Designing a minibinder against prefoldin subunit alpha

A tyrosine, the only one in the target, sits amid a long, mostly helical site lined with both hydrophobic and charged side chains. The target is prefoldin subunit alpha from a Nitrososphaerales archaeon, and the binder is a 67-residue chain of two helices joined by a loop.

Target sequence: MSDQERIQSLAMELRMLEGYFGEINTRESLLARAIVESRAALEAIRSFPSNETSDVLVPIGGGVFIEVSAKPPDKLLVSIGADVMIEKTKDGAVSFLEERIKELENAISNLEGQKAELAKRIESNRAIISSILEKQKKTQ

Starting binder sequence: REELRRAIAQLDEAIENLTDALDEFVEDLVNNPGGSPETRRELRQDVSDAFEDVDEAIDEVLEALAQ

Every structure and every verdict on binding here comes from computation, not from experiment. Each variant is made from the template, meaning the best design so far, and is compared with it. Mutations always refer to the binder.

Problem. In the binder's first helix, Asp23 forms a salt bridge with target Arg27. What does D23Y do?

Solution. The variant is predicted to bind far worse, and the starting design remains the template. No reliable binding pose emerges. Tyrosine cannot supply the negative charge that pairs with the arginine, which probably accounts for some of the loss.

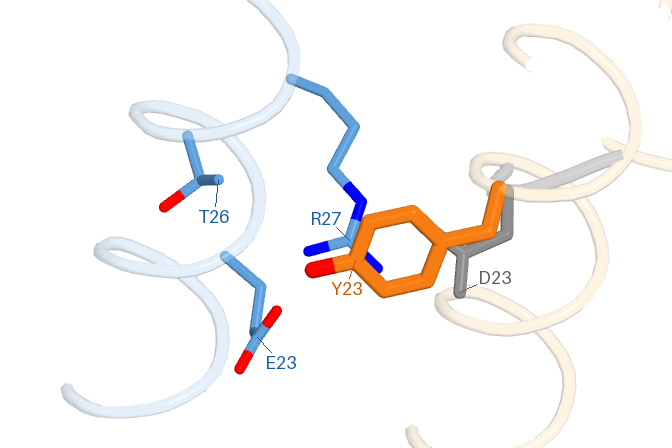
D23Y beside target Glu23, Thr26 and Arg27, with the old side chain in gray, the new one in orange and target residues in blue. These views use one predicted model apiece and draw its polar contacts as dashes; the text counts only contacts that most of the models share.

Problem. Binder Val30, at the end of the first helix, makes a backbone hydrogen bond with target Arg100. How does V30A fare?

Solution. A large drop in affinity is expected. The binder adopts another pose, in which Ala30 only grazes target Glu112. Alanine has the same backbone groups, so the branched valine side chain may help to seat this end of the helix.

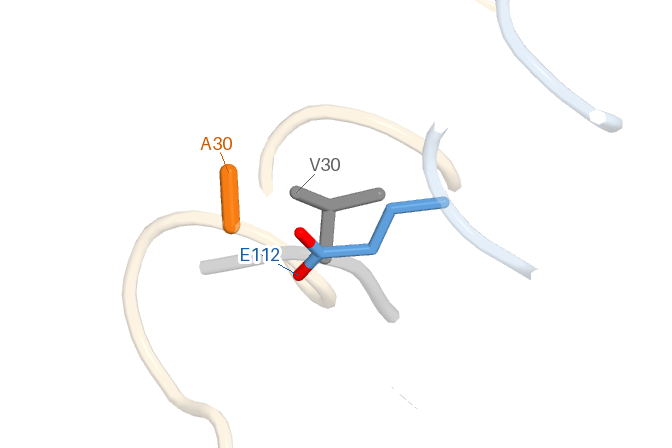
V30A, shown with target Glu112.

Problem. D23W puts tryptophan in place of the binder aspartate that pairs with target Arg27. What follows?

Solution. This mutation is expected to reduce affinity sharply, and the binder cannot be placed with confidence. Aromatic rings can stack against arginine, but neither ring tried here replaces the salt bridge. Lost charge and added bulk may both contribute.

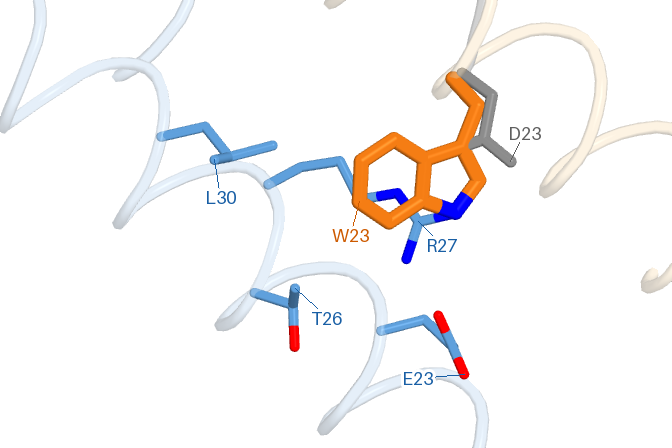
W at binder position 23 (D23W), with target Glu23, Thr26, Arg27 and Leu30.

Problem. Binder Leu22, in the first helix, rests against target Arg27 and Leu111. What is the effect of L22K?

Solution. Predicted binding is much worse, with no dependable pose. Leucine can cover both the target leucine and the hydrocarbon stem of the arginine. Lysine would bring a positive charge next to Arg27 and into a hydrophobic contact, and both are likely to be costly.

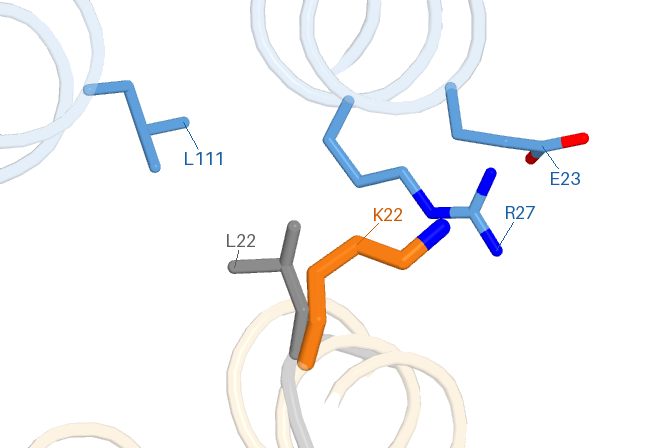
L22K among target Glu23, Arg27 and Leu111.

Problem. Near the start of the first helix, binder Leu4 lies against target Met1 and Ser9. How does L4F compare?

Solution. It is predicted to bind far worse. The binder takes a different pose, with Phe4 against Ile132 and Gln136 near the target's C-terminus. The rigid ring may fit the original spot less well than leucine does.

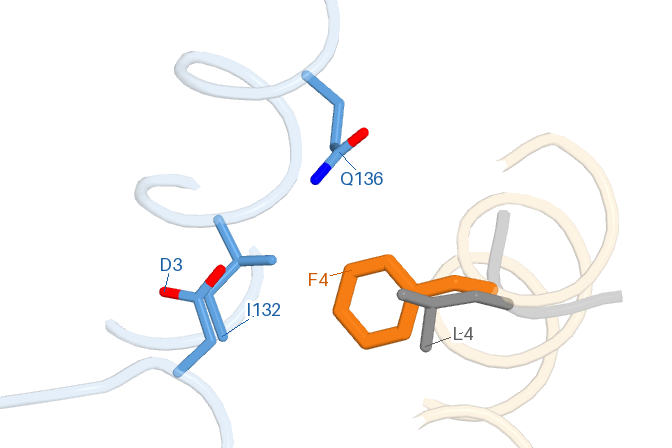
L4F with target Asp3, Ile132 and Gln136.

Problem. L4N gives the same binder position, next to target Met1 and Ser9, a small polar amide. What happens?

Solution. The mutation is expected to reduce affinity, though less severely than L4F. The pose changes again, and Asn4 merely brushes target Gln136. Together, the two variants suggest that this spot suits a medium-sized aliphatic side chain.

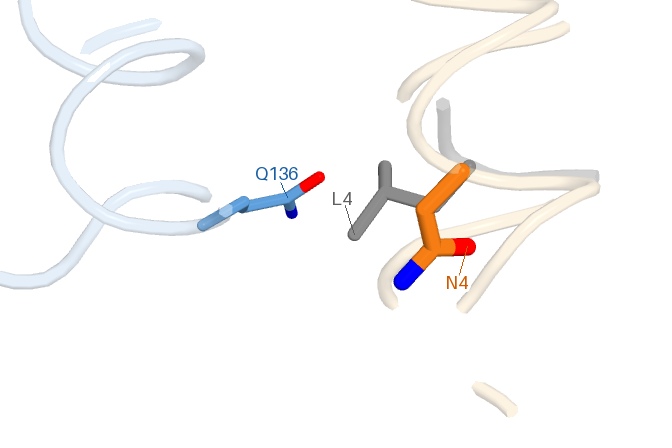
L4N alongside target Gln136.

Problem. Binder Leu29, late in the first helix, contacts target Glu103 and Leu104 and makes a backbone hydrogen bond with Arg100. What does L29F bring?

Solution. The variant is predicted to bind worse. In a new pose, Phe29 sits against target Glu28, Ile108 and Glu112, away from all three original partners. Phenylalanine is also hydrophobic, so the likely problem is its size or shape.

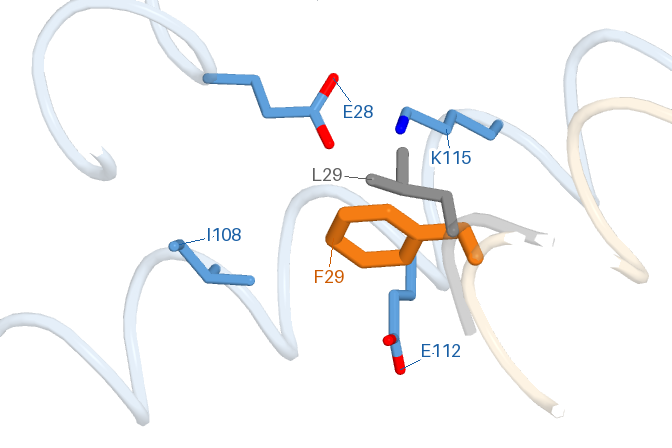
L29F near target Glu28, Ile108, Glu112 and Lys115.

Problem. In the second helix, binder Leu62 makes only glancing contact with target Arg121 and Ile128. What comes of L62M?

Solution. L62M is expected to reduce affinity greatly, and no convincing pose is found. The contacts do not explain so large an effect from a conservative change at such a lightly engaged position.

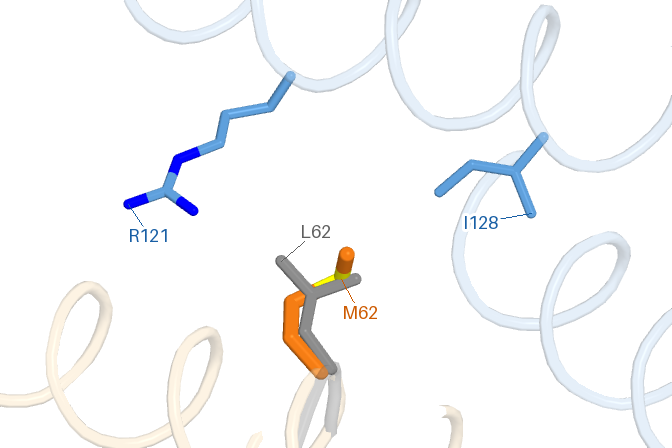
L62M with target Arg121 and Ile128.

Problem. Binder Ala64, near the end of the second helix, just reaches target Met1. How does A64L turn out?

Solution. This variant is predicted to bind much worse. Leu64 finds no lasting partner, and the binder shifts. The salt bridge from binder Arg1 to target Glu5 disappears, as does the packing of binder Leu22 on target Leu111 and of binder Leu29 on target Glu103. The added bulk seems to disturb the overall fit, though how is unclear.

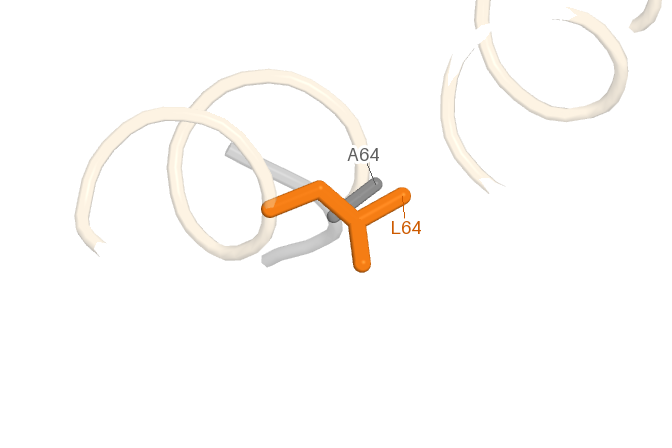
A64L, with no target residue near enough to be drawn.

Problem. L29Y places tyrosine where the binder's leucine meets target Arg100, Glu103 and Leu104. What is the result?

Solution. Expected affinity falls steeply. The pose shifts, and Tyr29 hydrogen-bonds to target Glu28 while leaning on Glu28 and Glu112. At the far end of the helix, binder Arg1, Leu4 and Ile8 lose their contacts with target Glu5, Ser9 and Met12, respectively. One new hydrogen bond apparently cannot make up for displacing a long interface.

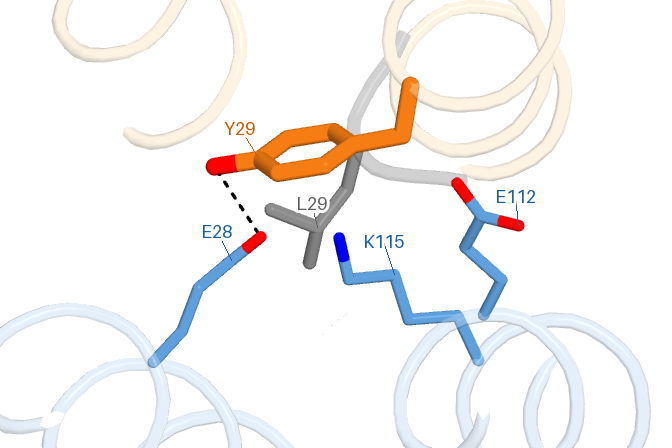
L29Y with target Glu28, Glu112 and Lys115.

Problem. In the binder's loop, Pro33 nestles against target Ile80, Phe96 and Arg100. What does P33T do?

Solution. Binding is predicted to be far worse. The binder settles in another pose, and Thr33 has no consistent target contact. Proline probably both fills a hydrophobic nook and stiffens the loop, positioning binder Gly34 for its backbone-to-backbone hydrogen bond with Ile80 on a target strand.

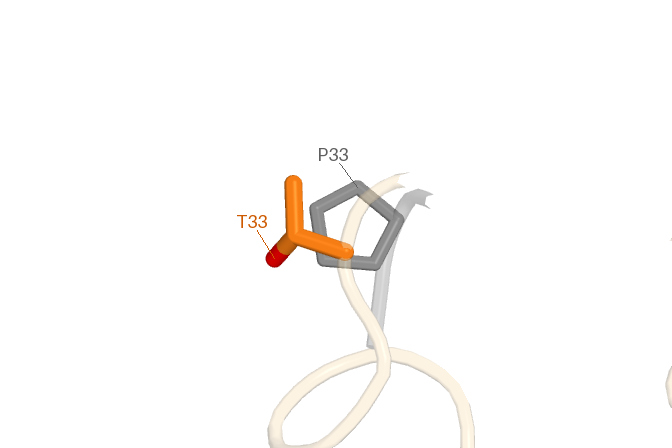
P33T, with no target residue close enough to appear.

Problem. L29I swaps the binder leucine beside target Glu103 and Leu104 for its isomer. How does that compare with the template?

Solution. It is expected to reduce affinity. The binder shifts and Ile29 contacts target Glu112 instead. Binder Ile8 leaves target Met12, and binder Leu22 leaves target Arg27 and Leu111. Isoleucine matches leucine in size but branches closer to the backbone, so shape itself appears to matter here.

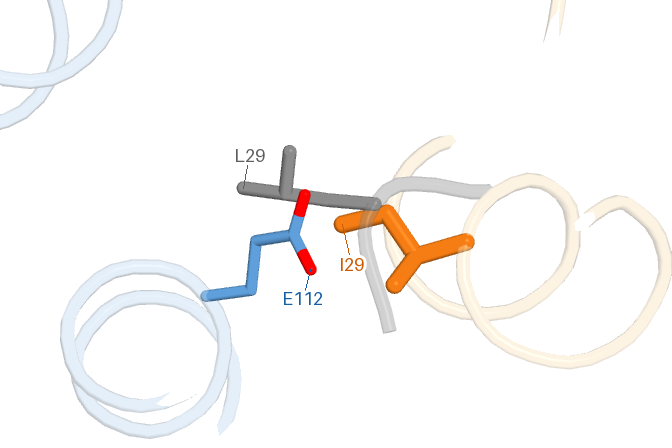
L29I next to target Glu112.

Problem. Binder Arg40, early in the second helix, forms a salt bridge with target Glu103. What is the effect of R40H?

Solution. The variant is predicted to bind far worse, and its placement on the target is uncertain. Histidine is shorter than arginine and mostly uncharged at neutral pH, so it probably cannot maintain the ion pair.

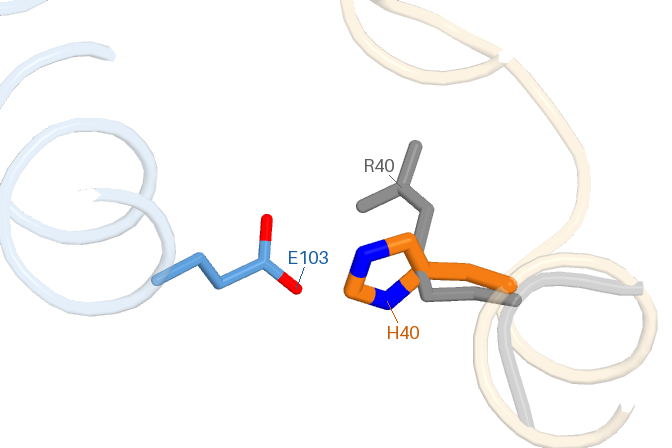
R40H with target Glu103.

Problem. At the end of the second helix, binder Leu65 lies against target Arg6 and Leu10 and has a backbone hydrogen bond with Arg6. How does L65E fare?

Solution. The mutation is expected to reduce affinity considerably, leaving no trustworthy pose. Glutamate might pair with Arg6, but it is a poor partner for Leu10 and could be repelled by the target's nearby Glu13. Hydrophobic packing seems to count for more here.

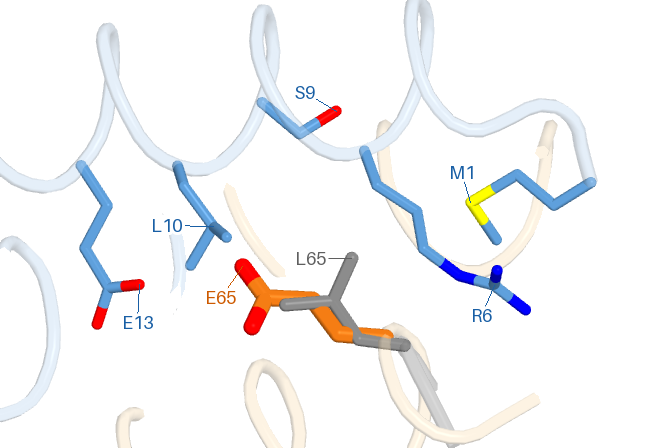
L65E among target Met1, Arg6, Ser9, Leu10 and Glu13.

Problem. Binder Ile8, in the first helix, contacts target Ser9 and Met12. What does I8L do?

Solution. This variant is predicted to bind better and becomes the template. Leu8 keeps Ser9 and trades Met12 for target Glu13 and Met16, while the salt bridge between binder Arg1 and target Glu5 is lost. Leucine's more distant branch point may fit the target helix better, and it also favors a helical backbone more than isoleucine does.

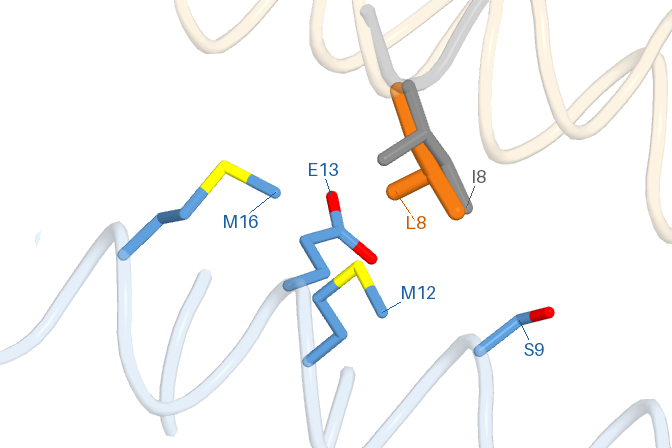
I8L with target Ser9, Met12, Glu13 and Met16.

Problem. In the I8L template, binder Leu62 only skims target Arg121. What follows from L62E?

Solution. It is expected to enhance affinity, and the template now carries I8L/L62E. Glu62 forms a salt bridge with Arg121, which already pairs with binder Asp59. That gain seems to outweigh both the like charge of target Glu13 nearby and the lost contact between binder Leu11 and Glu13. Methionine, tried here in the starting design, could offer no such ion pair.

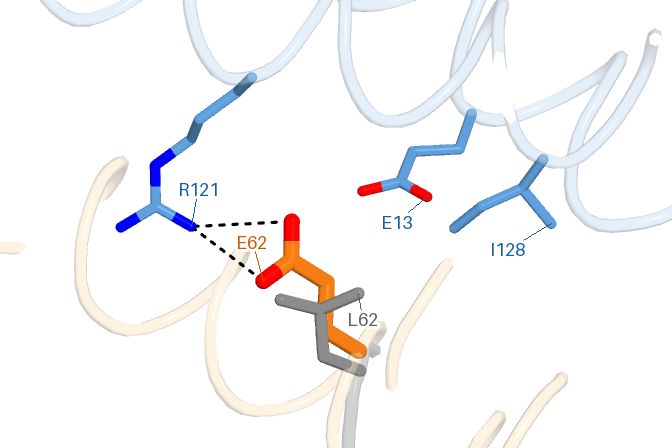
L62E with target Glu13, Arg121 and Ile128.

Problem. Midway along the first helix, binder Ile15 rests on target Met16 and Tyr20. How does I15M compare?

Solution. Predicted affinity is essentially unchanged, so the template keeps Ile15. Met15 touches the same two residues. Elsewhere, binder Arg1 regains its salt bridge with target Glu5, and binder Leu4 loses contact with target Ser9. This patch appears to accept either hydrophobic shape.

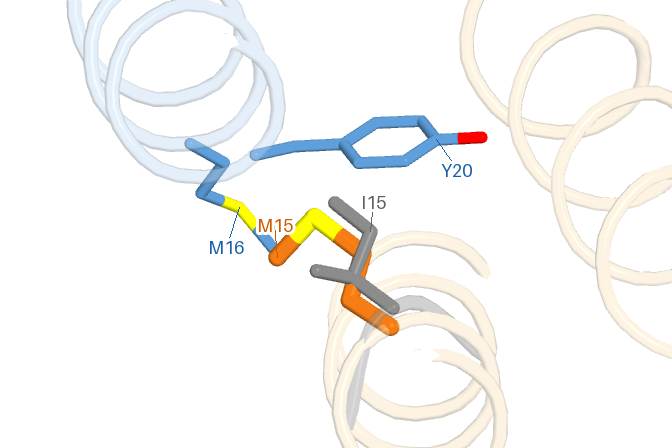
I15M beside target Met16 and Tyr20.

Problem. L29A trims the binder leucine that contacts target Glu103 and Leu104 and has a backbone hydrogen bond with Arg100. What happens?

Solution. The variant is predicted to bind much worse, and the template stays as it is. Ala29 retains the hydrogen bond but loses the packing. The pose shifts, and binder Phe51 parts from target Leu111. With smaller, larger and differently branched replacements all falling short, leucine's particular fit probably helps hold the binder in register.

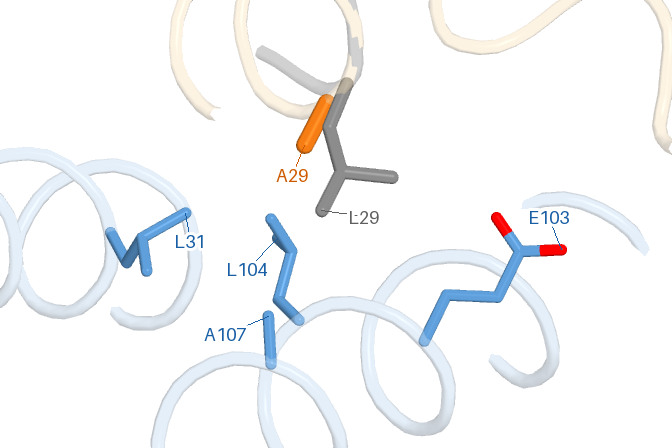
L29A with target Leu31, Glu103, Leu104 and Ala107.

The best design overall is I8L/L62E. It is predicted to bind far better than the starting design, and its interface is modelled with confidence.

Final binder sequence: REELRRALAQLDEAIENLTDALDEFVEDLVNNPGGSPETRRELRQDVSDAFEDVDEAIDEVEEALAQ

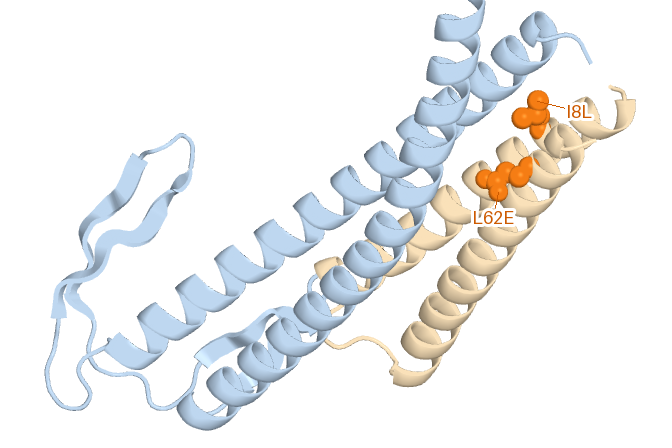
The whole final complex, with the target in pale blue, the binder in pale orange and the side chains changed by I8L/L62E as orange spheres.

The predictions favor a long hydrophobic stripe on the binder's first helix: leucines at 4 and 8 against the target's N-terminal region, isoleucine or methionine at 15 over target Met16 and Tyr20, Leu22 against target Arg27 and Leu111, and Leu29 and Val30 by target Arg100. Beyond the stripe, they favor Pro33 against target Ile80 and Phe96, and Leu65 on target Leu10. Binder Leu18, Phe51 and Val54 also surround target Tyr20 in the final model, though no variant tests them.

Charge is favored where it meets an opposite partner: binder Asp23 with target Arg27, binder Arg40 with target Glu103, and binder Glu62, alongside the untested Asp59, with target Arg121. The salt bridge from binder Arg1 to target Glu5 appears dispensable.

On the binder, the predictions argue against aromatic rings at 4, 23 and 29, polar or charged replacements at 4, 22, 33 and 65, and shorter side chains at 29, 30 and 40. They also disfavor added bulk at 64, isoleucine at 29 and methionine at 62, so even a conservative swap needs checking against this target.